Q: Which surface of the target is the binder meant to cover?

A: The patch to watch is a set of beta strands and nearby loops on a bacterial RlpA-like protein with a double-psi beta-barrel domain. Every structure and binding outcome here is predicted rather than measured.

Q: The target sequence is: MTKSTLVLATAALFLGASATQSQAQSRSGRAAYNLPSRHMTTAARYEPIGSILKVTNPHTGKTITVRVDGRGPYNGNRILDLSTGSFKALYGSLGRGVGPVKYTVIKRGK

The starting binder, a nanobody, is: QVQLVESGGGLVQAGGSLRLSCAASGSIKNANFAGWYRQAPGKQRELVAAIISSGEIVYADSVKGRFTLSRDNAKNTVYLQMNSLKPEDTAVYYCNVTLDREYWGQGTQVTVSS

Predicted starting complex, target first:
């Protein structure tokens, strides 16, 4: 495989070593939902428990704030497993199952 | 549509104080996020202070103990009291509120002279 293809993939890797030191860390991917909860929470693939994320539906601009209370998912391009309350707030209903998402880190967990 | 109007910026000597106000054209009582970011020339925009949906207030480490965020729901206004200002606090300060979606103000300049 050519190095140029890997370079394009690394541009999407969010190396975490950006000059902004985690505070400006931004990720895109897909979100699903986990067990029912009214709390504004999520499991997160890349962010420690206790992190606070500003999460946006890139298609509508809807934006919510969630606390990371779990880790995962670890497959594919899914980066969040939102609470059902959070998923409904972001997408309007649970019916789509999985939706596009991006987020920025407001506060990093431990 | 909600509009955010910042005020209270200006030029101040080091050690001085300013109070920024962000008046919203609609209710911010149920905002998921209400707070302030800043951007200095040549730097990335950074969080300064915010109140989130849990009621927790988050401050950047660089401003803890000097800046105080407050919200007046009756006036739909978010305030940033900035005390003991330093030249490194020089930046454009942006109000940011998340309700049904994310809203930004136009920014207000804060310049701290040494």

With each chain numbered sequentially, where does the nanobody sit?

A: The prediction gives it no reliable placement.

Q: What does F33→Y + R101→Y do?

A: It is predicted to weaken binding. CDR1 gains a hydroxyl and CDR3 trades a positive charge for a ring, but without a dependable pose, contacts cannot explain the result.

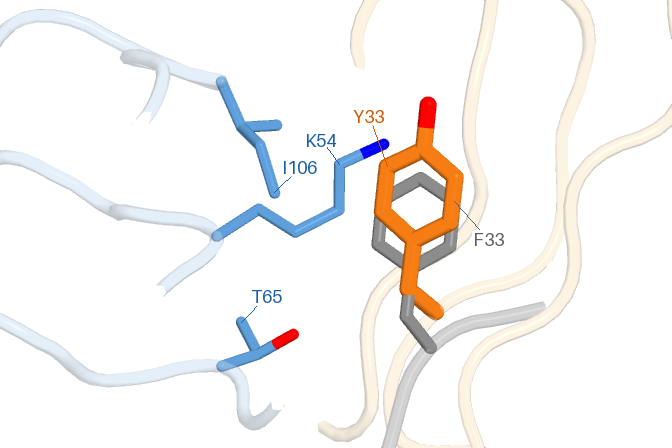
Binder F33→Y with target K54, T65 and I106, showing the old side chain in gray, the new in orange and target residues in blue. The close-ups each come from a single predicted structure, whose polar contacts are dashed; the text counts only contacts that most of the models share.

Q: And V58→L + R101→M?

A: This mutant comes out behind the start in the prediction. A larger aliphatic residue in CDR2 and an uncharged one in CDR3 leave the placement uncertain.

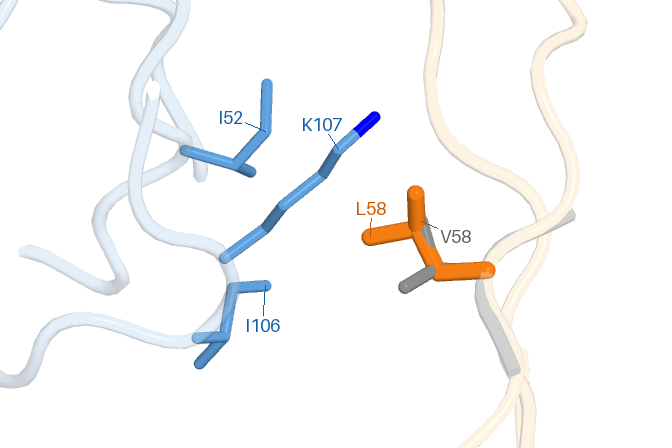
Binder V58→L with target I52, I106 and K107.

Q: What about N96→S + T98→P, both in CDR3?

A: The pair is computed to be unfavorable. Serine shortens a polar side chain and proline removes a backbone hydrogen-bond donor, but no clear interface emerges to interpret.

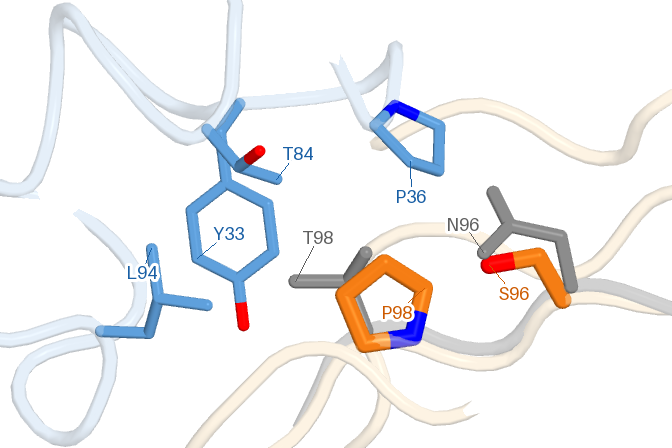
Binder N96→S + T98→P with target Y33, P36, T84 and L94, the old binder overlaid on the new pose.

Q: How does F33→I + E56→V + E102→R fare?

A: It is predicted to bind more weakly than the start. The substitutions span all three CDRs and make the binder more positive, without settling where it docks.

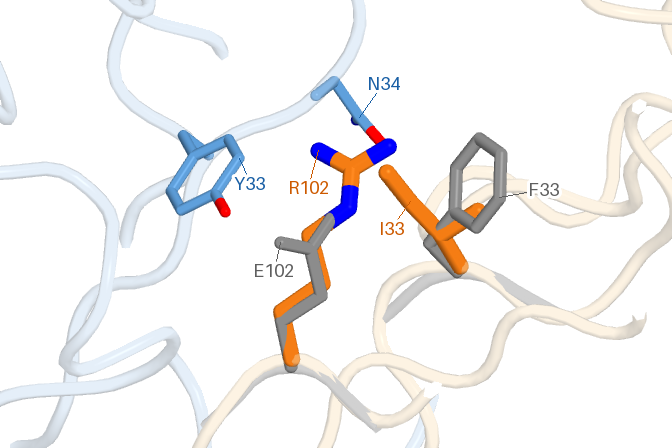
Binder F33→I + E102→R with target Y33 and N34, the old binder overlaid on the new pose.

Q: What about F33→K + S53→Q?

A: It is predicted to destabilize the complex. CDR1 and CDR2 each receive a long polar side chain, and the pose remains unresolved.

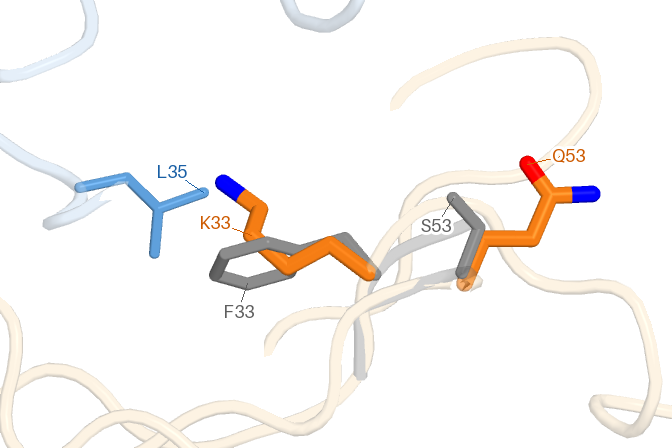
Binder F33→K + S53→Q with target L35, the old binder overlaid on the new pose.

Q: And F33→G + S53→A + E56→I?

A: It also comes out behind in the prediction. Removing a ring from CDR1 and two polar groups from CDR2 yields no trustworthy placement, and the start remains the current lead.

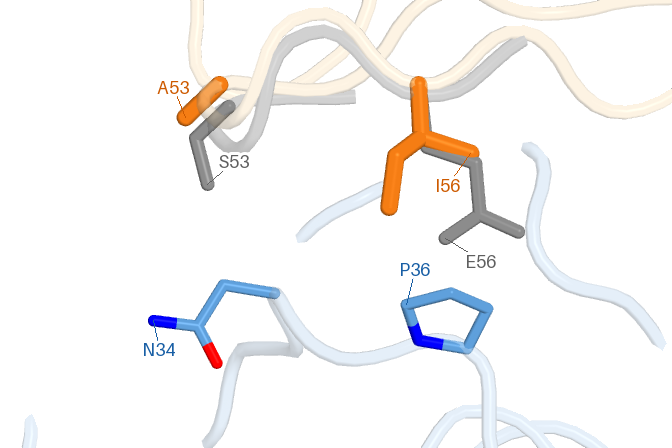
Binder S53→A + E56→I with target N34 and P36, the old binder overlaid on the new pose.

Q: What happens with S53→F + T98→V?

A: It is predicted to bind far more tightly and becomes the current lead, now with a well-defined pose. F53 in CDR2 rests on target T65 and V66, while V98 in CDR3 lies against target K54 and T63. Both replace small hydroxyl-bearing residues with nonpolar ones, which plausibly suits the methyl groups and lysine stem on these strands. Neither can be credited alone.

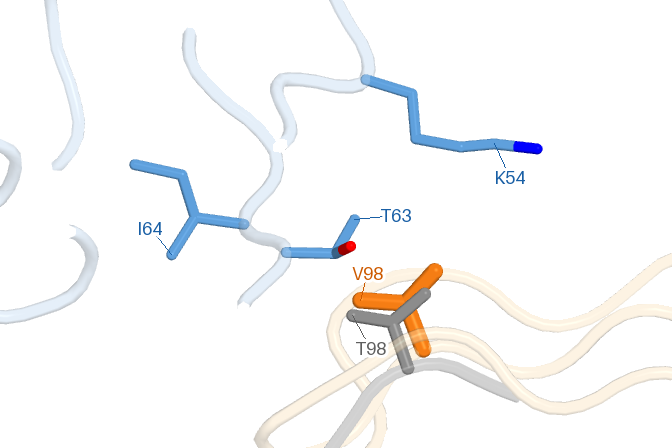
Binder T98→V with target K54, T63 and I64.

Q: From there, what does D100→G + E102→D do?

A: Predicted binding is about unchanged, so neither CDR3 substitution is kept. Position 100 retains its backbone-to-backbone hydrogen bond with target T63, and the shorter acid at 102 still forms a salt bridge with target K54. The pose shifts: binder N32 gains contacts with target I64 and T65, while losses include the salt bridge from binder E56 to target K107. These exchanges may cancel.

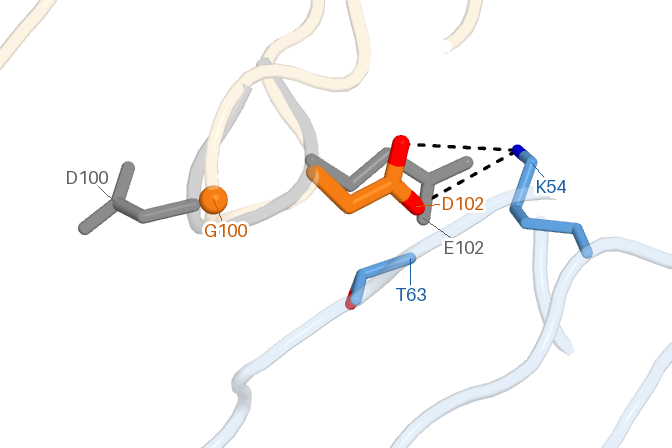
Binder D100→G + E102→D with target K54 and T63, the old binder overlaid on the new pose.

Q: And G55→T + D100→G + R101→Y?

A: This is predicted to strengthen binding, and all three carry forward. R101 hydrogen-bonds to the backbone of target T60, whereas Y101 lies against target G61 and K62. A ring may fit well over glycine, and it removes a positive charge near lysine. G100 keeps the backbone bond, and T55 in CDR2 makes no lasting contact. The tyrosine is a plausible contributor, though its effect is not isolated.

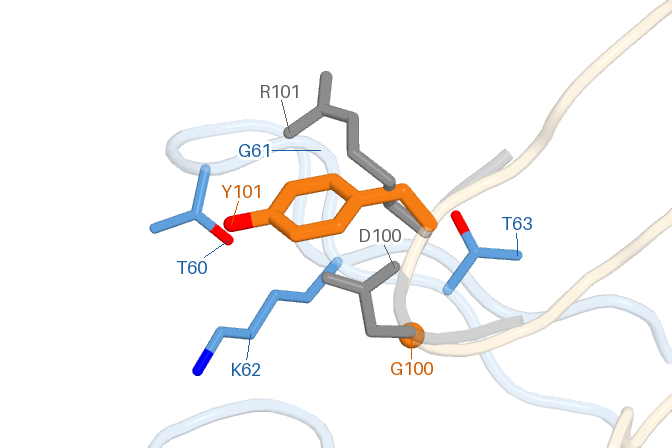
Binder D100→G + R101→Y with target T60, G61, K62 and T63.

Q: What about V98→Y + Y101→N?

A: It is computed to be strongly unfavorable. Y98 meets the same target residues as valine, K54, T63 and I64, but binder Y37 and N96 lose their hydrogen bonds to that lysine, perhaps through crowding. Meanwhile N101 only grazes the surface that Y101 covers.

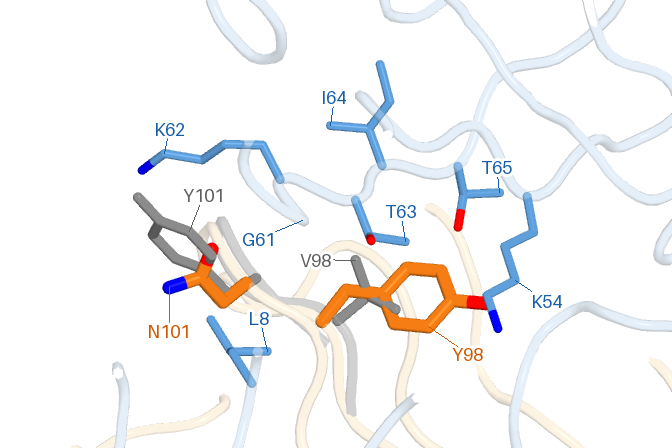
Binder V98→Y + Y101→N with target K54, G61, K62, T63 and I64, the old binder overlaid on the new pose.

Q: How does F53→Y + V98→D compare?

A: It comes out far behind in the prediction, and the pose becomes uncertain. In the current lead, F53 covers target I52, T65, V66 and R67, and V98 also sits against the strands. Burying a hydroxyl or a charge at these spots could be costly.

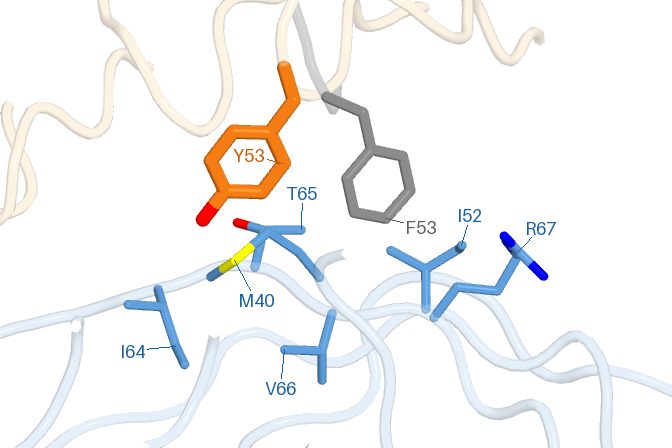
Binder F53→Y with target M40, I52, I64, T65, V66 and R67.

Q: And F53→V + Y101→L?

A: It is predicted to bind much more weakly. V53 has no stable contact, and L101 reaches target G61 but not K62. The binder shifts, and its V98 loses target K54 and I64. Hydrophobicity alone seems insufficient without the reach of the rings.

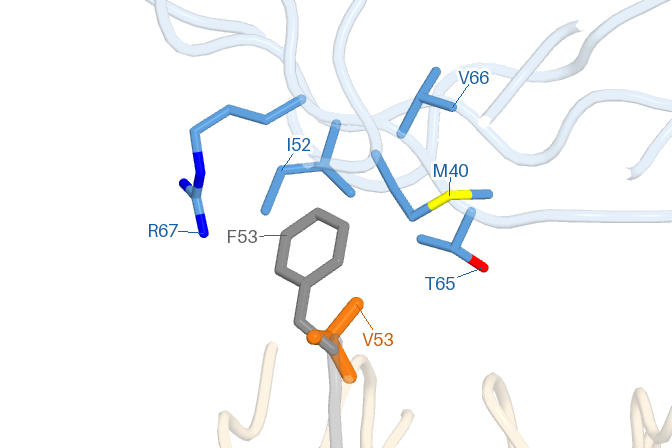
Binder F53→V with target M40, I52, T65, V66 and R67.

Q: What does F53→Y + N96→Y do?

A: It is predicted to destabilize the complex greatly, leaving no reliable pose. A bulky ring replaces the small amide that hydrogen-bonds to target K54, but the added hydroxyl at 53 could also be responsible.

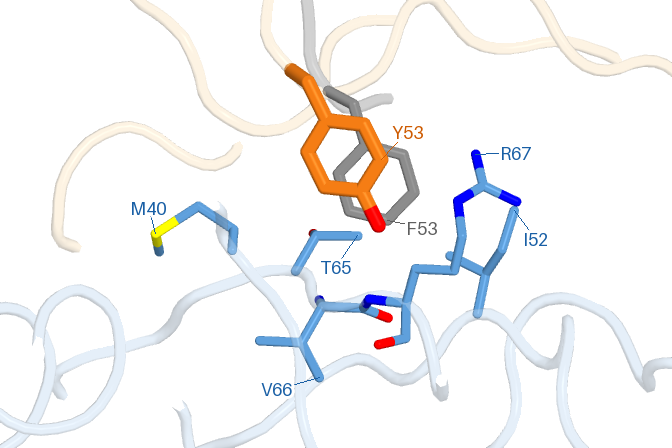
Binder F53→Y with target M40, I52, T65, V66 and R67.

Q: What about Y59→A + E102→D?

A: It comes out ahead in the prediction and becomes the current lead. Y59 in CDR2 only brushes target K107, whereas A59 hydrogen-bonds to it through the binder's backbone, perhaps because a smaller side chain allows a closer approach. D102 preserves the packing against target K54 and T63 and the salt bridge. The gain comes despite binder Y37 losing target K54 and binder F53 losing target I52.

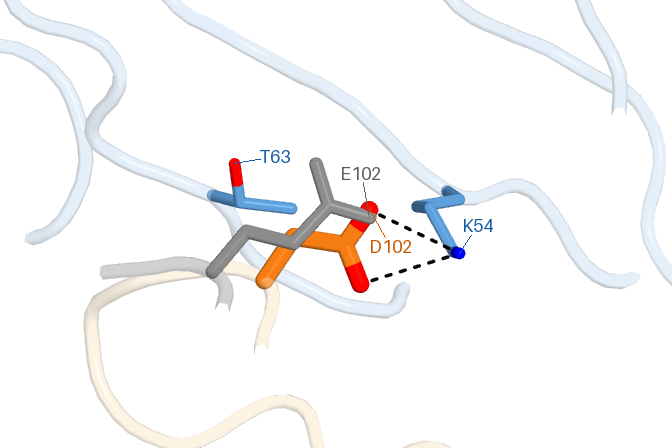
Binder E102→D with target K54 and T63.

Q: And A59→P + G100→V + Y101→H?

A: This is predicted to weaken binding sharply. P59 loses the bond to target K107, possibly because proline restricts the backbone and lacks an amide hydrogen. V100 keeps the bond to target T63, and H101 still covers target G61 and K62, adding a hydrogen bond to the glycine. The contacts point toward proline without proving it.

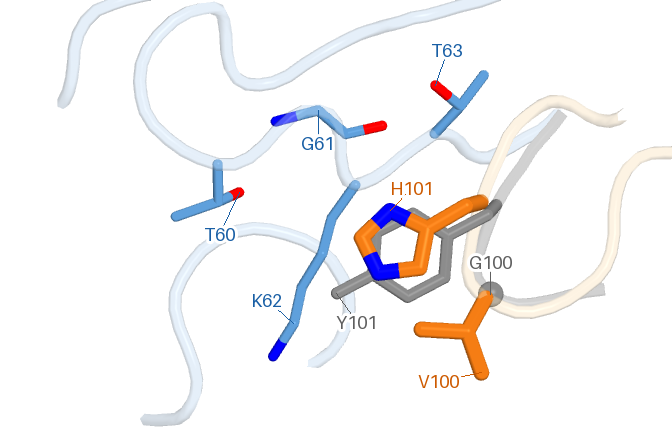
Binder G100→V + Y101→H with target T60, G61, K62 and T63.

Q: How does F53→W + G100→N fare?

A: It is computed to be highly unfavorable. W53 keeps phenylalanine's partners and adds a hydrogen bond to the backbone of target T65, while N100 keeps its backbone bond. However, binder L47 loses target I106 and binder A59 loses target K107. Extra bulk in one place may loosen the interface in another.

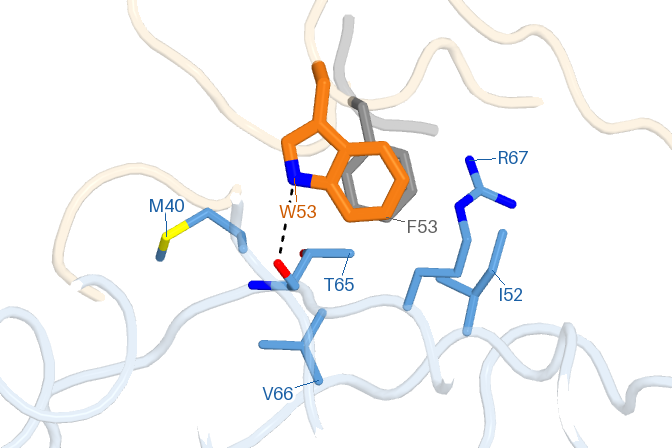
Binder F53→W with target M40, I52, T65, V66 and R67.

Q: What about N96→Y + G100→A?

A: It falls far behind in the prediction, with no dependable placement. Both mutants carrying Y96 lose the pose, suggesting that a ring fits poorly where asparagine meets target K54, though each has a second substitution.

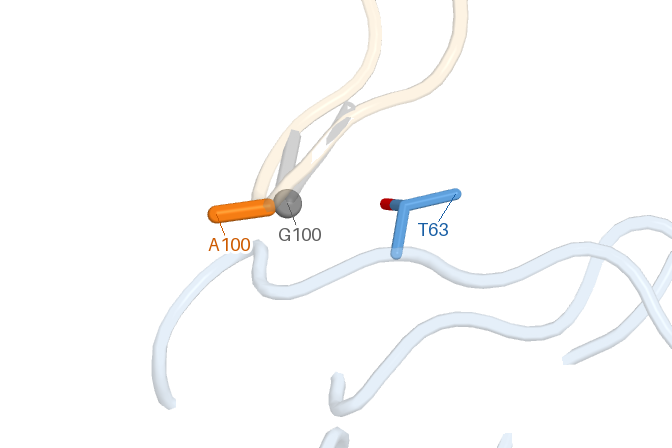
Binder G100→A with target T63, the mutant overlaid on the earlier design's pose.

Q: And F33→L + G100→S + Y101→R?

A: It is predicted to bind more weakly. L33 still touches target I106, and S100 keeps the backbone bond. R101 gives up the ring's packing for a hydrogen bond to the backbone of target T60, which is the likeliest cost.

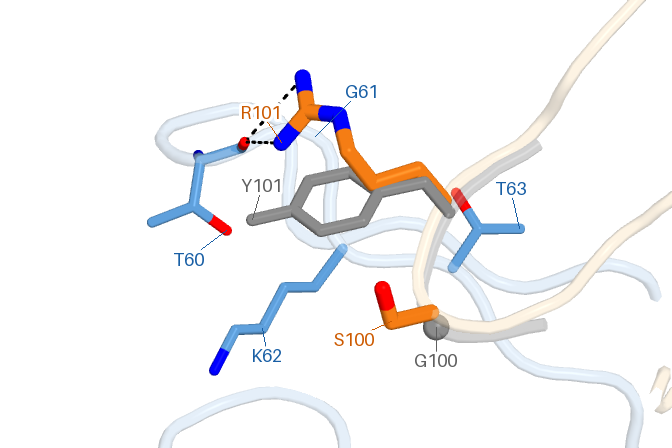
Binder G100→S + Y101→R with target T60, G61, K62 and T63.

Q: Which design is best overall?

A: The one carrying S53→F + G55→T + Y59→A + T98→V + D100→G + R101→Y + E102→D. It is predicted to bind far more tightly than the start, with a confidently modelled interface.

Its sequence is: QVQLVESGGGLVQAGGSLRLSCAASGSIKNANFAGWYRQAPGKQRELVAAIIFSTEIVAADSVKGRFTLSRDNAKNTVYLQMNSLKPEDTAVYYCNVVLGYDYWGQGTQVTVSS

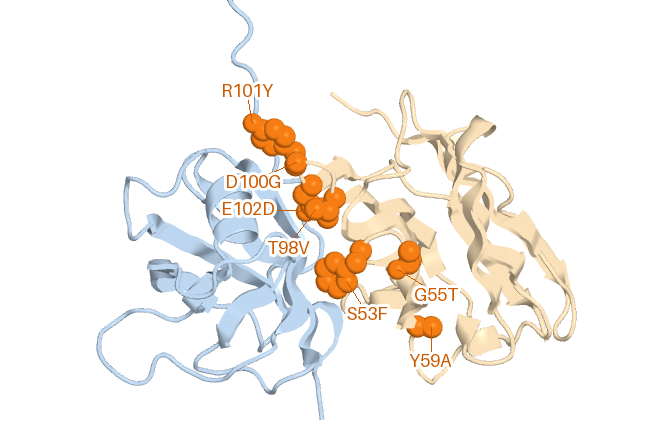
The final complex, with the target pale blue, the binder pale orange and side chains that differ from the start as orange spheres.

Q: What does this target want from a binder?

A: The predictions favor well-sized nonpolar packing along its strands: phenylalanine at binder 53 against target M40, T65, V66 and R67, valine at 98 against target T63 and I64, and tyrosine at 101 over target G61 and K62. Binder F33 and framework L47 cover target I106.

They also favor polar partners for the target's basic residues. Target K54 takes an amide at binder 96 and an acid at 102, target R67 pairs with binder E56, and target K107 bonds to the backbone of binder A59. Binder position 100 holds target T63 through its backbone, so glycine suffices.

The predictions disfavor mutants with valine, tyrosine or tryptophan at 53, tyrosine at 96 or 98, aspartate at 98, proline at 59, or a replacement for Y101. Because the substitutions come in groups, each single-position preference remains an inference.